The target is a TerB family tellurite resistance protein from the Terrabacteria group.

Target sequence: MVFLNLLSREEKHYFIDLLIEVIAAGGETNETELQIIKFYKNEMGEDAQRYRKSSHSLEKLIEYFAAKPKAVKNLVFMNVVRASLFDEFYSAEEHFVIEQIQEKFGITNKKKTDIMKIVYAERDLRERAKRVIAE

Starting minibinder sequence: SEARREFLEKAALVEEGIRRFKANELSDEALDALMLSDFLAYKKVKGDPALKRKFDRIFAAYIEATYQAVRSYPDQ

Structure prediction before any mutation:
């Protein structure tokens, strides 16, 4: 996932906590969602060795990032959206949590649309690759 | 019950809203507000299998409509 290493160690740990809480909003976490979390932990590199899941509430995690510079908020939001749309288990609970994050981060609808186009293009390319392999 | 009636009313508004959105007669902000209102009403009736099926169909249609709209935007 692009640019996660631009985050500080603390920000990376808070991001993984946030991702877990967003996925958990949709109910029981499935195997695909666990693989997504593992993928993001691997993107932390050396910082993954010190990661420990916190007890921070979803609201506290959102507030933590809402106070960050715009580039950090955009990067975090893009990766939360990407992770949530990565598989076919996207839920209404996750959807409206993501809209809550958008509002709290002050992300414009134009920015959200630009991000969604990128994420959907990534998903479409992945699905095409699967069909090419299966043919 | 009042909660069931409220959900069914909100669900009907979303169904009409999706149709209007696809016809460019409703903004994405207005459709999002209808869907949120229906979601909040649905939470009050969670556990009813028939209402869950209806909500899931509506949410899937909402996502499909908004996904197609995003894909049709010109590249910047």
């Amino acid at each position: 996932m692009v640019f996660l290493n631009l985050l500080s160690r603390e920000e990376k740990h808070y991001f993984i906590d946030l991702l877990i809480e967003v996925i958990a909003a949709g109910g029981e976490t499935n195997e695909t969602e666990l693989q997504i979390i593992k993928f993001y932990k691997n993107e932390m590199g050396e910082d993954a060795q010190r990661y420990r899941k916190s007890s921070h509430s979803l609201e506290k995690l959102i507030e933590y990032f809402a106070a960050k510079p715009k580039a950090v908020k955009n990067l975090v939001f893009m990766n939360v959206v990407r992770a949530s749309l990565f598989d076919e288990f996207y839920s209404a609970e996750e959807h409206f949590v993501i809209e809550q994050i958008q509002e709290k981060f002050g992300i414009t609808n134009k920015k959200k649309t630009d991000i969604m186009k990128i994420v959907y293009a990534e998903r479409d390319l992945r699905e095409r690759a699967k069909r090419v392999i299966a043919e | 019950s009042e909660a069931r009636r409220e959900f069914l009313e909100k669900a009907a508004l979303v169904e009409e809203g999706i149709r209007r959105f696809k016809a460019n007669e409703l903004s994405d902000e207005a459709l999002d507000a209808l869907m949120l209102s229906d979601f909040l009403a649905y939470k009050k009736v969670k556990g009813d299998p028939a209402l869950k099926r209806k909500f899931d169909r509506i949410f899937a249609a909402y996502i499909e409509a908004t996904y197609q709209a995003v894909r049709s935007y010109p590249d910047q």

All structures and binding outcomes here are computed predictions, with no experiments behind them.

The first variant puts alanine in place of the binder's Phe39, and predicted binding deteriorates sharply. From the second helix, Phe39 rests against the target's Ala92, Glu93 and Phe96. With alanine, no reliable binding pose emerges, probably because a methyl group cannot fill the ring's space.

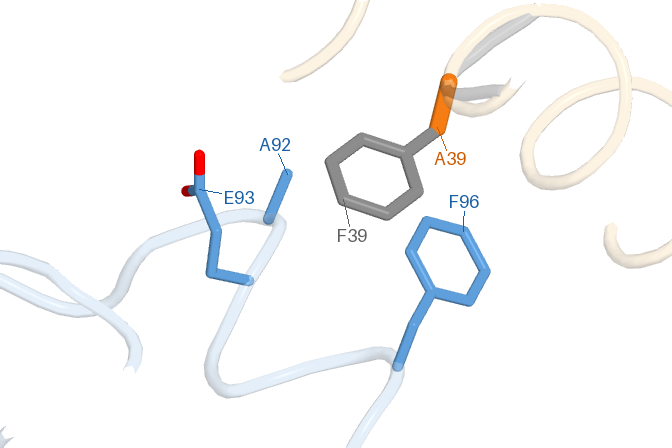
Alanine (orange) in place of Phe39 (gray), overlaid on the earlier pose, with target residues Ala92, Glu93 and Phe96 in blue. Throughout, dashed lines are the polar contacts of just the one model drawn; the text follows the consensus of the predictions, so the two can differ.

Glutamine in place of Phe59 greatly weakens predicted affinity. This third-helix ring lies against the target's Ser91, Ala92 and His95, and the variant cannot be placed with confidence. A flexible, polar amide seems a poor substitute for a flat hydrophobic surface.

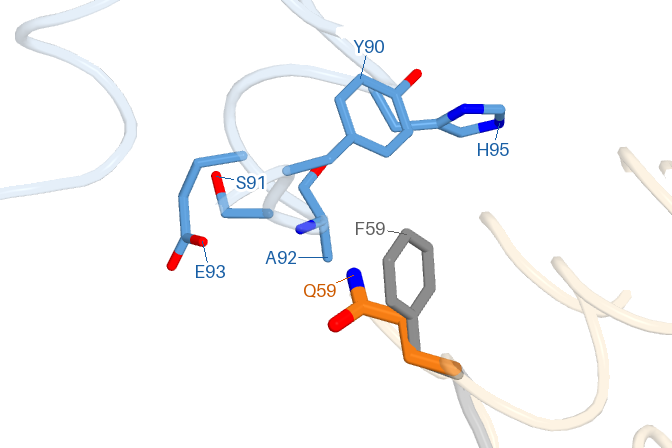
Glutamine in place of Phe59, overlaid on the earlier pose near target Ser91, Ala92 and His95.

With phenylalanine in place of Leu36, valine in place of Phe39 and leucine in place of Tyr73, modelled affinity falls far below the running best, still the starting design. Leu36 and Phe39 normally share the target's Phe96, while Tyr73 meets its Thr113 and Lys117. No convincing pose remains, and the edits' effects cannot be separated.

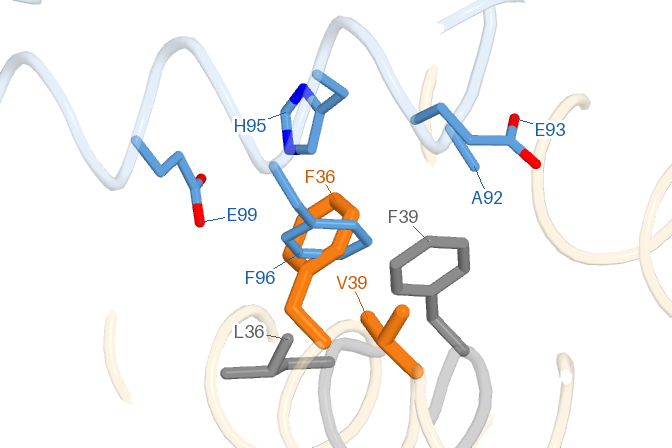
Phenylalanine in place of Leu36 and valine in place of Phe39, overlaid on the earlier pose around target Phe96.

For the variant with tryptophan in place of Tyr73, predicted binding is essentially unchanged. The larger ring, in the binder's tail, stops packing against the target's Lys117 but keeps the backbone hydrogen bond to it and the contact with Thr113. Those may be what matters here. Tyrosine stays.

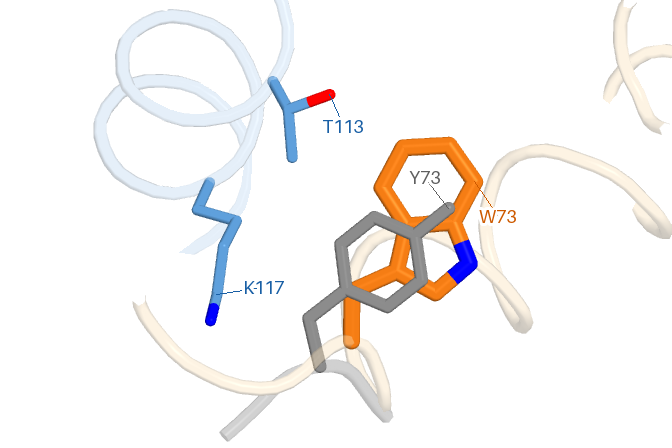
Tryptophan in place of Tyr73, beside target Thr113 and Lys117.

Serine in place of Lys46 weakens computed affinity. This loop lysine forms a salt bridge with the target's Glu93, which a short, neutral serine cannot reproduce. That may explain the loss, although the variant's pose is uncertain.

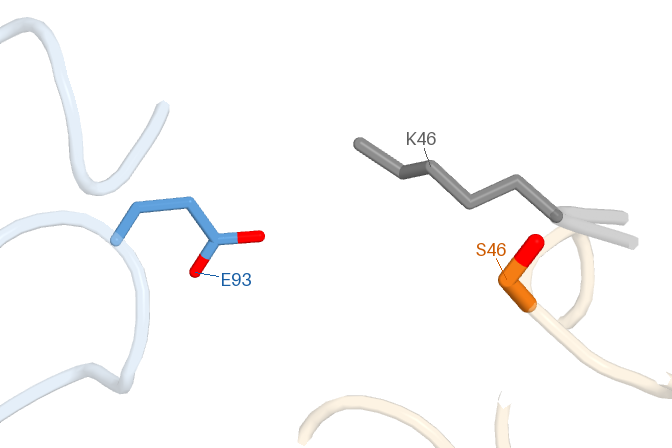
Serine in place of Lys46, with target Glu93.

Combining tryptophan in place of Phe39, glutamate in place of Lys46 and valine in place of Phe59 leaves predicted affinity greatly diminished, with no dependable pose. The edits resize both side chains that meet the target's Ala92 and reverse the charge facing its Glu93. Any of these could hurt.

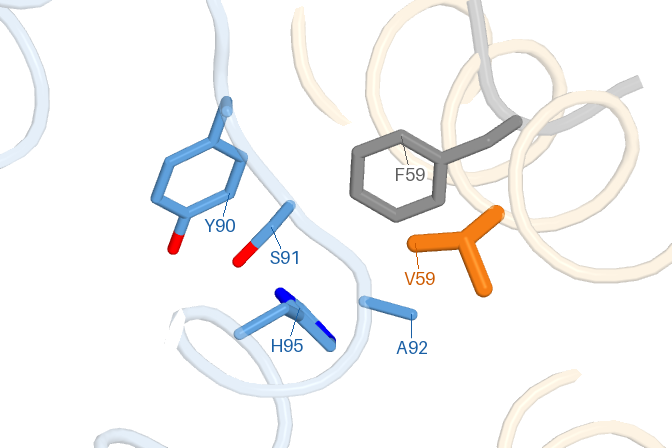
Valine in place of Phe59, with target Tyr90, Ser91, Ala92 and His95.

For the variant with arginine in place of Tyr67, binding is predicted to improve. The third-helix tyrosine leans on the target's Tyr120 and hydrogen-bonds to Asp124. Arginine keeps the Tyr120 contact, loses that bond and sits near the target's similarly charged Arg123, so the local contacts do not explain the gain. Elsewhere, the binder's Gln76 now touches the target's Lys110. This becomes the running best.

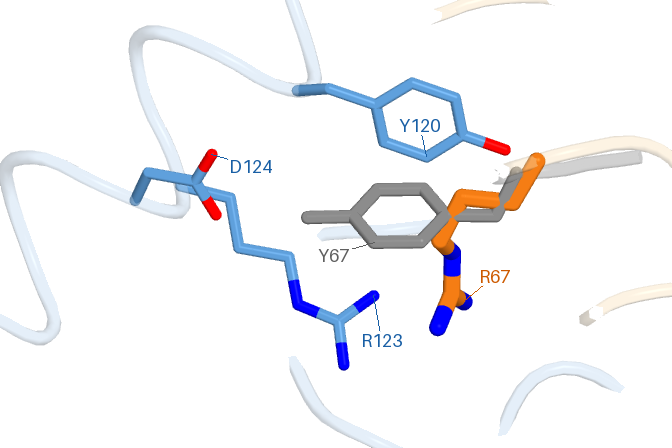
Arginine in place of Tyr67, beside target Tyr120, Arg123 and Asp124.

Lysine in place of Leu36 leaves expected affinity about where it is. Both residues lie against the target's Phe96, suggesting that lysine's long carbon chain can stand in for leucine. The running best does not change.

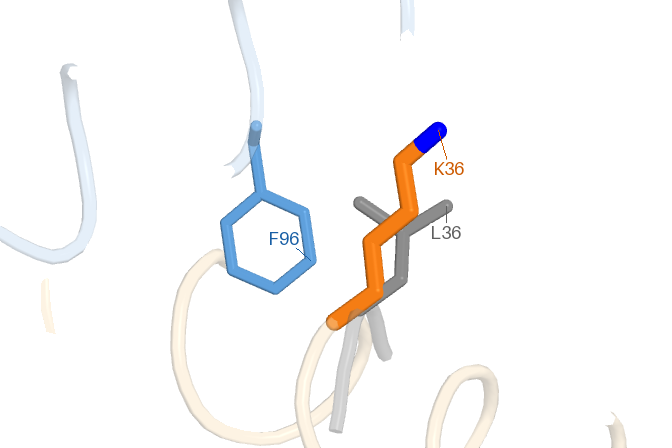
Lysine in place of Leu36, beside target Phe96.

With aspartate in place of Glu29, histidine in place of Leu36 and isoleucine in place of Phe55, modelled affinity drops far below the running best. Beforehand, Glu29 hydrogen-bonds to the target's Asn109, Leu36 meets its Phe96, and Phe55 covers its Ala92. The variant has no trustworthy pose, so shorter reach, added polarity and a lost ring all remain possible causes.

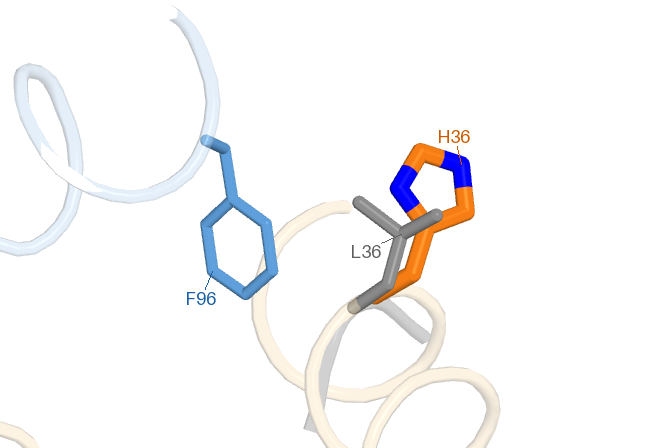
Histidine in place of Leu36, overlaid on the earlier pose beside target Phe96.

For the variant with leucine in place of Arg71, predicted binding improves. Near the end of the third helix, arginine forms a salt bridge with the target's Asp124, whereas leucine only grazes Tyr120. The contacts alone do not account for this, though removing a positive charge one turn from the binder's Arg67 may ease repulsion. Leu71 joins Arg67 in the running best.

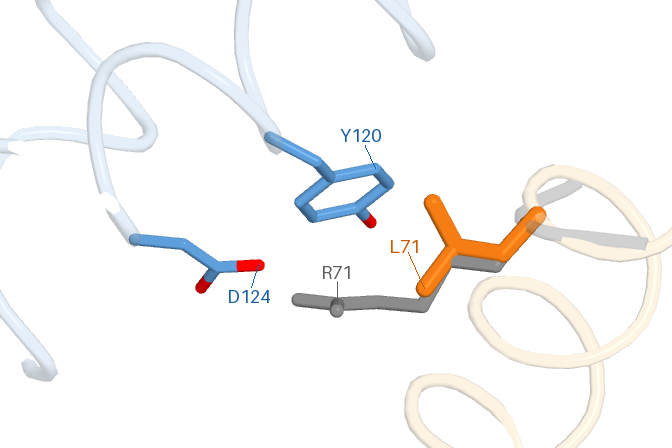
Leucine in place of Arg71, with target Tyr120 and Asp124.

Isoleucine in place of Leu36 lowers computed affinity, even though contact with the target's Phe96 survives. Since lysine is tolerated here, shape may matter more than hydrophobicity. Isoleucine branches right beside the backbone, unlike leucine or lysine, and may fit this helical position less comfortably.

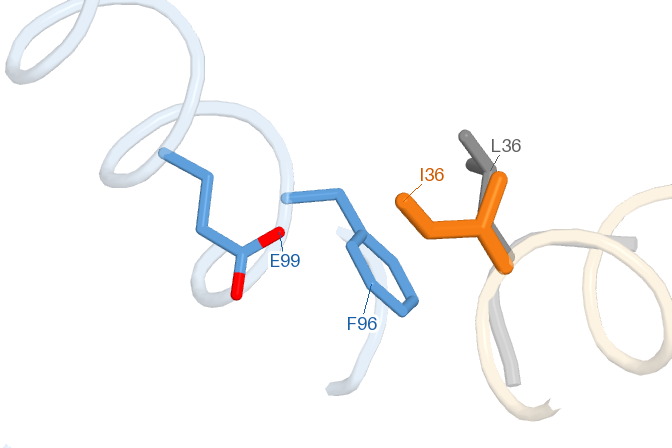
Isoleucine in place of Leu36, with target Phe96 and Glu99.

Together, leucine in place of Phe39, aspartate in place of Tyr73 and glutamine in place of Asp75 leave predicted affinity far short of the running best. Positions 39 and 73 keep their partners, but with smaller side chains. Position 75 trades its salt bridge to the target's Lys117 for glancing contacts with Lys110 and Lys117. The binder's Gln76 also picks up Lys117, while its Ile63 loses the target's His95. Reduced ring surface and lost charge pairing could both contribute.

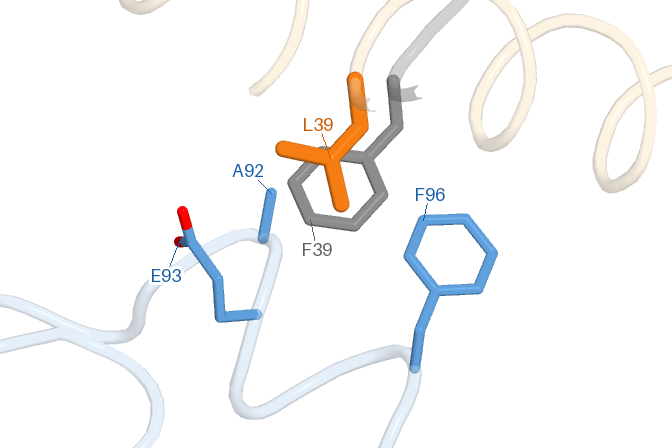
Leucine in place of Phe39, beside target Ala92, Glu93 and Phe96.

For the variant with lysine in place of Leu36, phenylalanine in place of Tyr62 and isoleucine in place of Val70, binding is expected to improve. Lys36 still meets the target's Phe96. Phe62 stays against the target's His95 without tyrosine's hydrogen bond, and that histidine gains a bond to the binder's Asp32 while losing contact with Ile63. Ile70 brings an extra carbon to the same target patch of Met116, Lys117 and Tyr120, perhaps filling it more snugly. Lysine alone makes little difference in its earlier variant, which points toward the other edits, but neither is tested separately. All three carry forward.

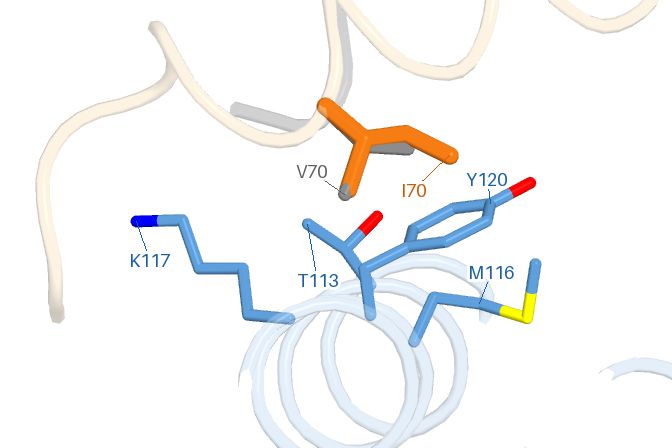
Isoleucine in place of Val70, with target Thr113, Met116, Lys117 and Tyr120.

Lysine in place of Arg67 has little effect on modelled affinity. In the running best, Arg67 now forms a salt bridge with the target's Asp124, besides resting on Tyr120 near Arg123. Lysine does the same, so a long, positive side chain appears sufficient. Arginine stays.

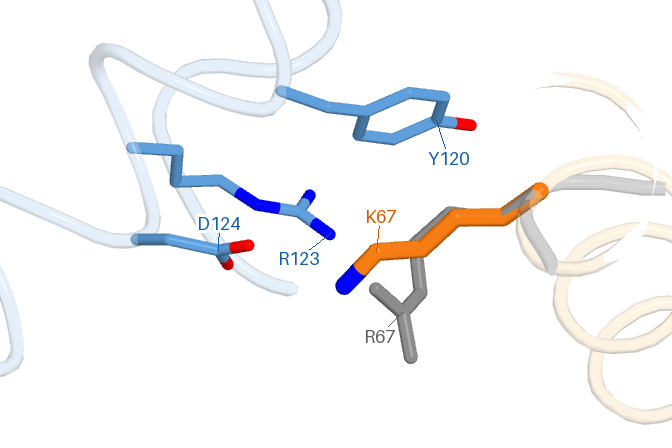
Lysine in place of Arg67, beside target Tyr120, Arg123 and Asp124.

With tyrosine in place of Met35, predicted affinity falls steeply. The second-helix methionine lies against the target's Phe96, whereas tyrosine meets His95 and hydrogen-bonds to the backbone of Ala92. The binder's Asp32 loses its bond to His95. New contacts appear, including a salt bridge from Lys36 to the target's Glu99 and packing of Leu40 against Phe96, but they do not compensate. The rigid ring probably disturbs a spot that suits flexible methionine.

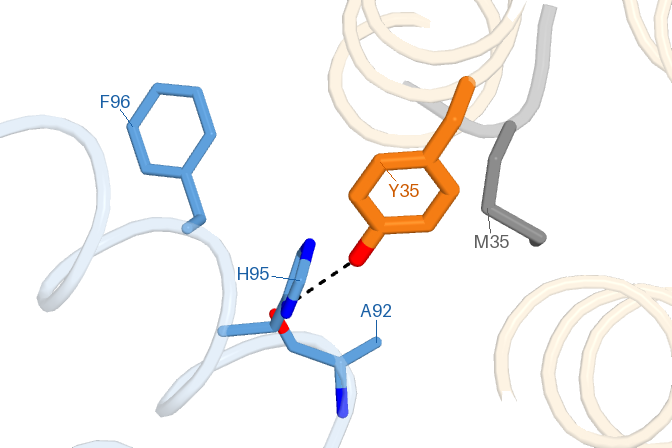
Tyrosine in place of Met35, with target Ala92, His95 and Phe96.

For the variant with isoleucine in place of Pro74, computed binding deteriorates. Proline only brushes the target's Lys117. Isoleucine makes fuller contact, but the binder's neighbouring Asp75 loses its salt bridge to that lysine. Proline's stiffness may help hold the tail in position for the charge pair.

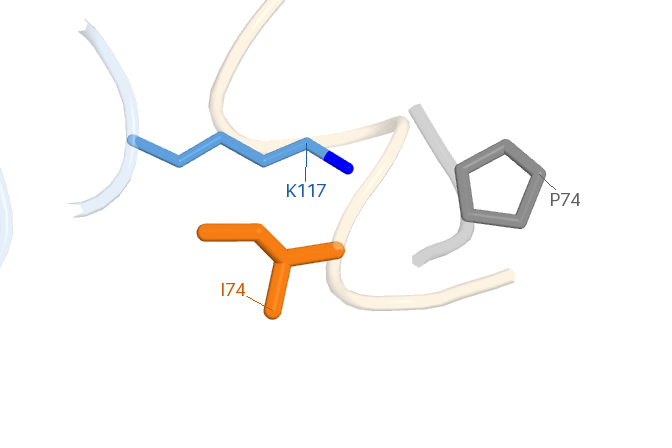
Isoleucine in place of Pro74 beside target Lys117, with the earlier binder overlaid on the new pose.

The best design overall carries lysine in place of Leu36, phenylalanine in place of Tyr62, arginine in place of Tyr67, isoleucine in place of Val70 and leucine in place of Arg71. Its interface is confidently modelled, and its predicted binding is far better than the starting design's.

Final sequence: SEARREFLEKAALVEEGIRRFKANELSDEALDALMKSDFLAYKKVKGDPALKRKFDRIFAAFIEATRQAILSYPDQ

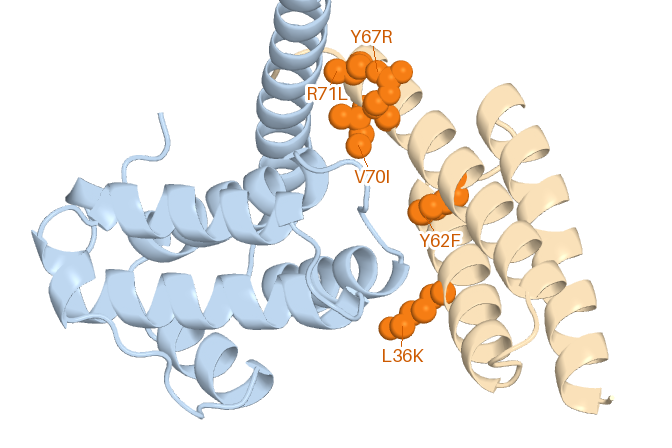
The final complex, with the target pale blue, the binder pale orange and side chains that differ from the start as orange spheres.

The predictions favor a binder that covers the target's Ala92, His95 and Phe96 with well-fitted hydrophobic groups, above all phenylalanines at 39 and 59 and methionine at 35. Leucine or lysine serves at 36. Around the target's Tyr120 and Asp124, they favor a long, positive residue at 67 alongside leucine at 71. Phenylalanine at 62 and isoleucine at 70 are supported only as part of a combination. In the tail, tyrosine or tryptophan suits 73, and Pro74 with Asp75 appears to preserve the pairing with the target's Lys117.

The same predictions argue against alanine at 39, glutamine at 59, tyrosine at 35, isoleucine at 36 or 74, and serine in place of Lys46. They also caution against adding a contact at the expense of its neighbours.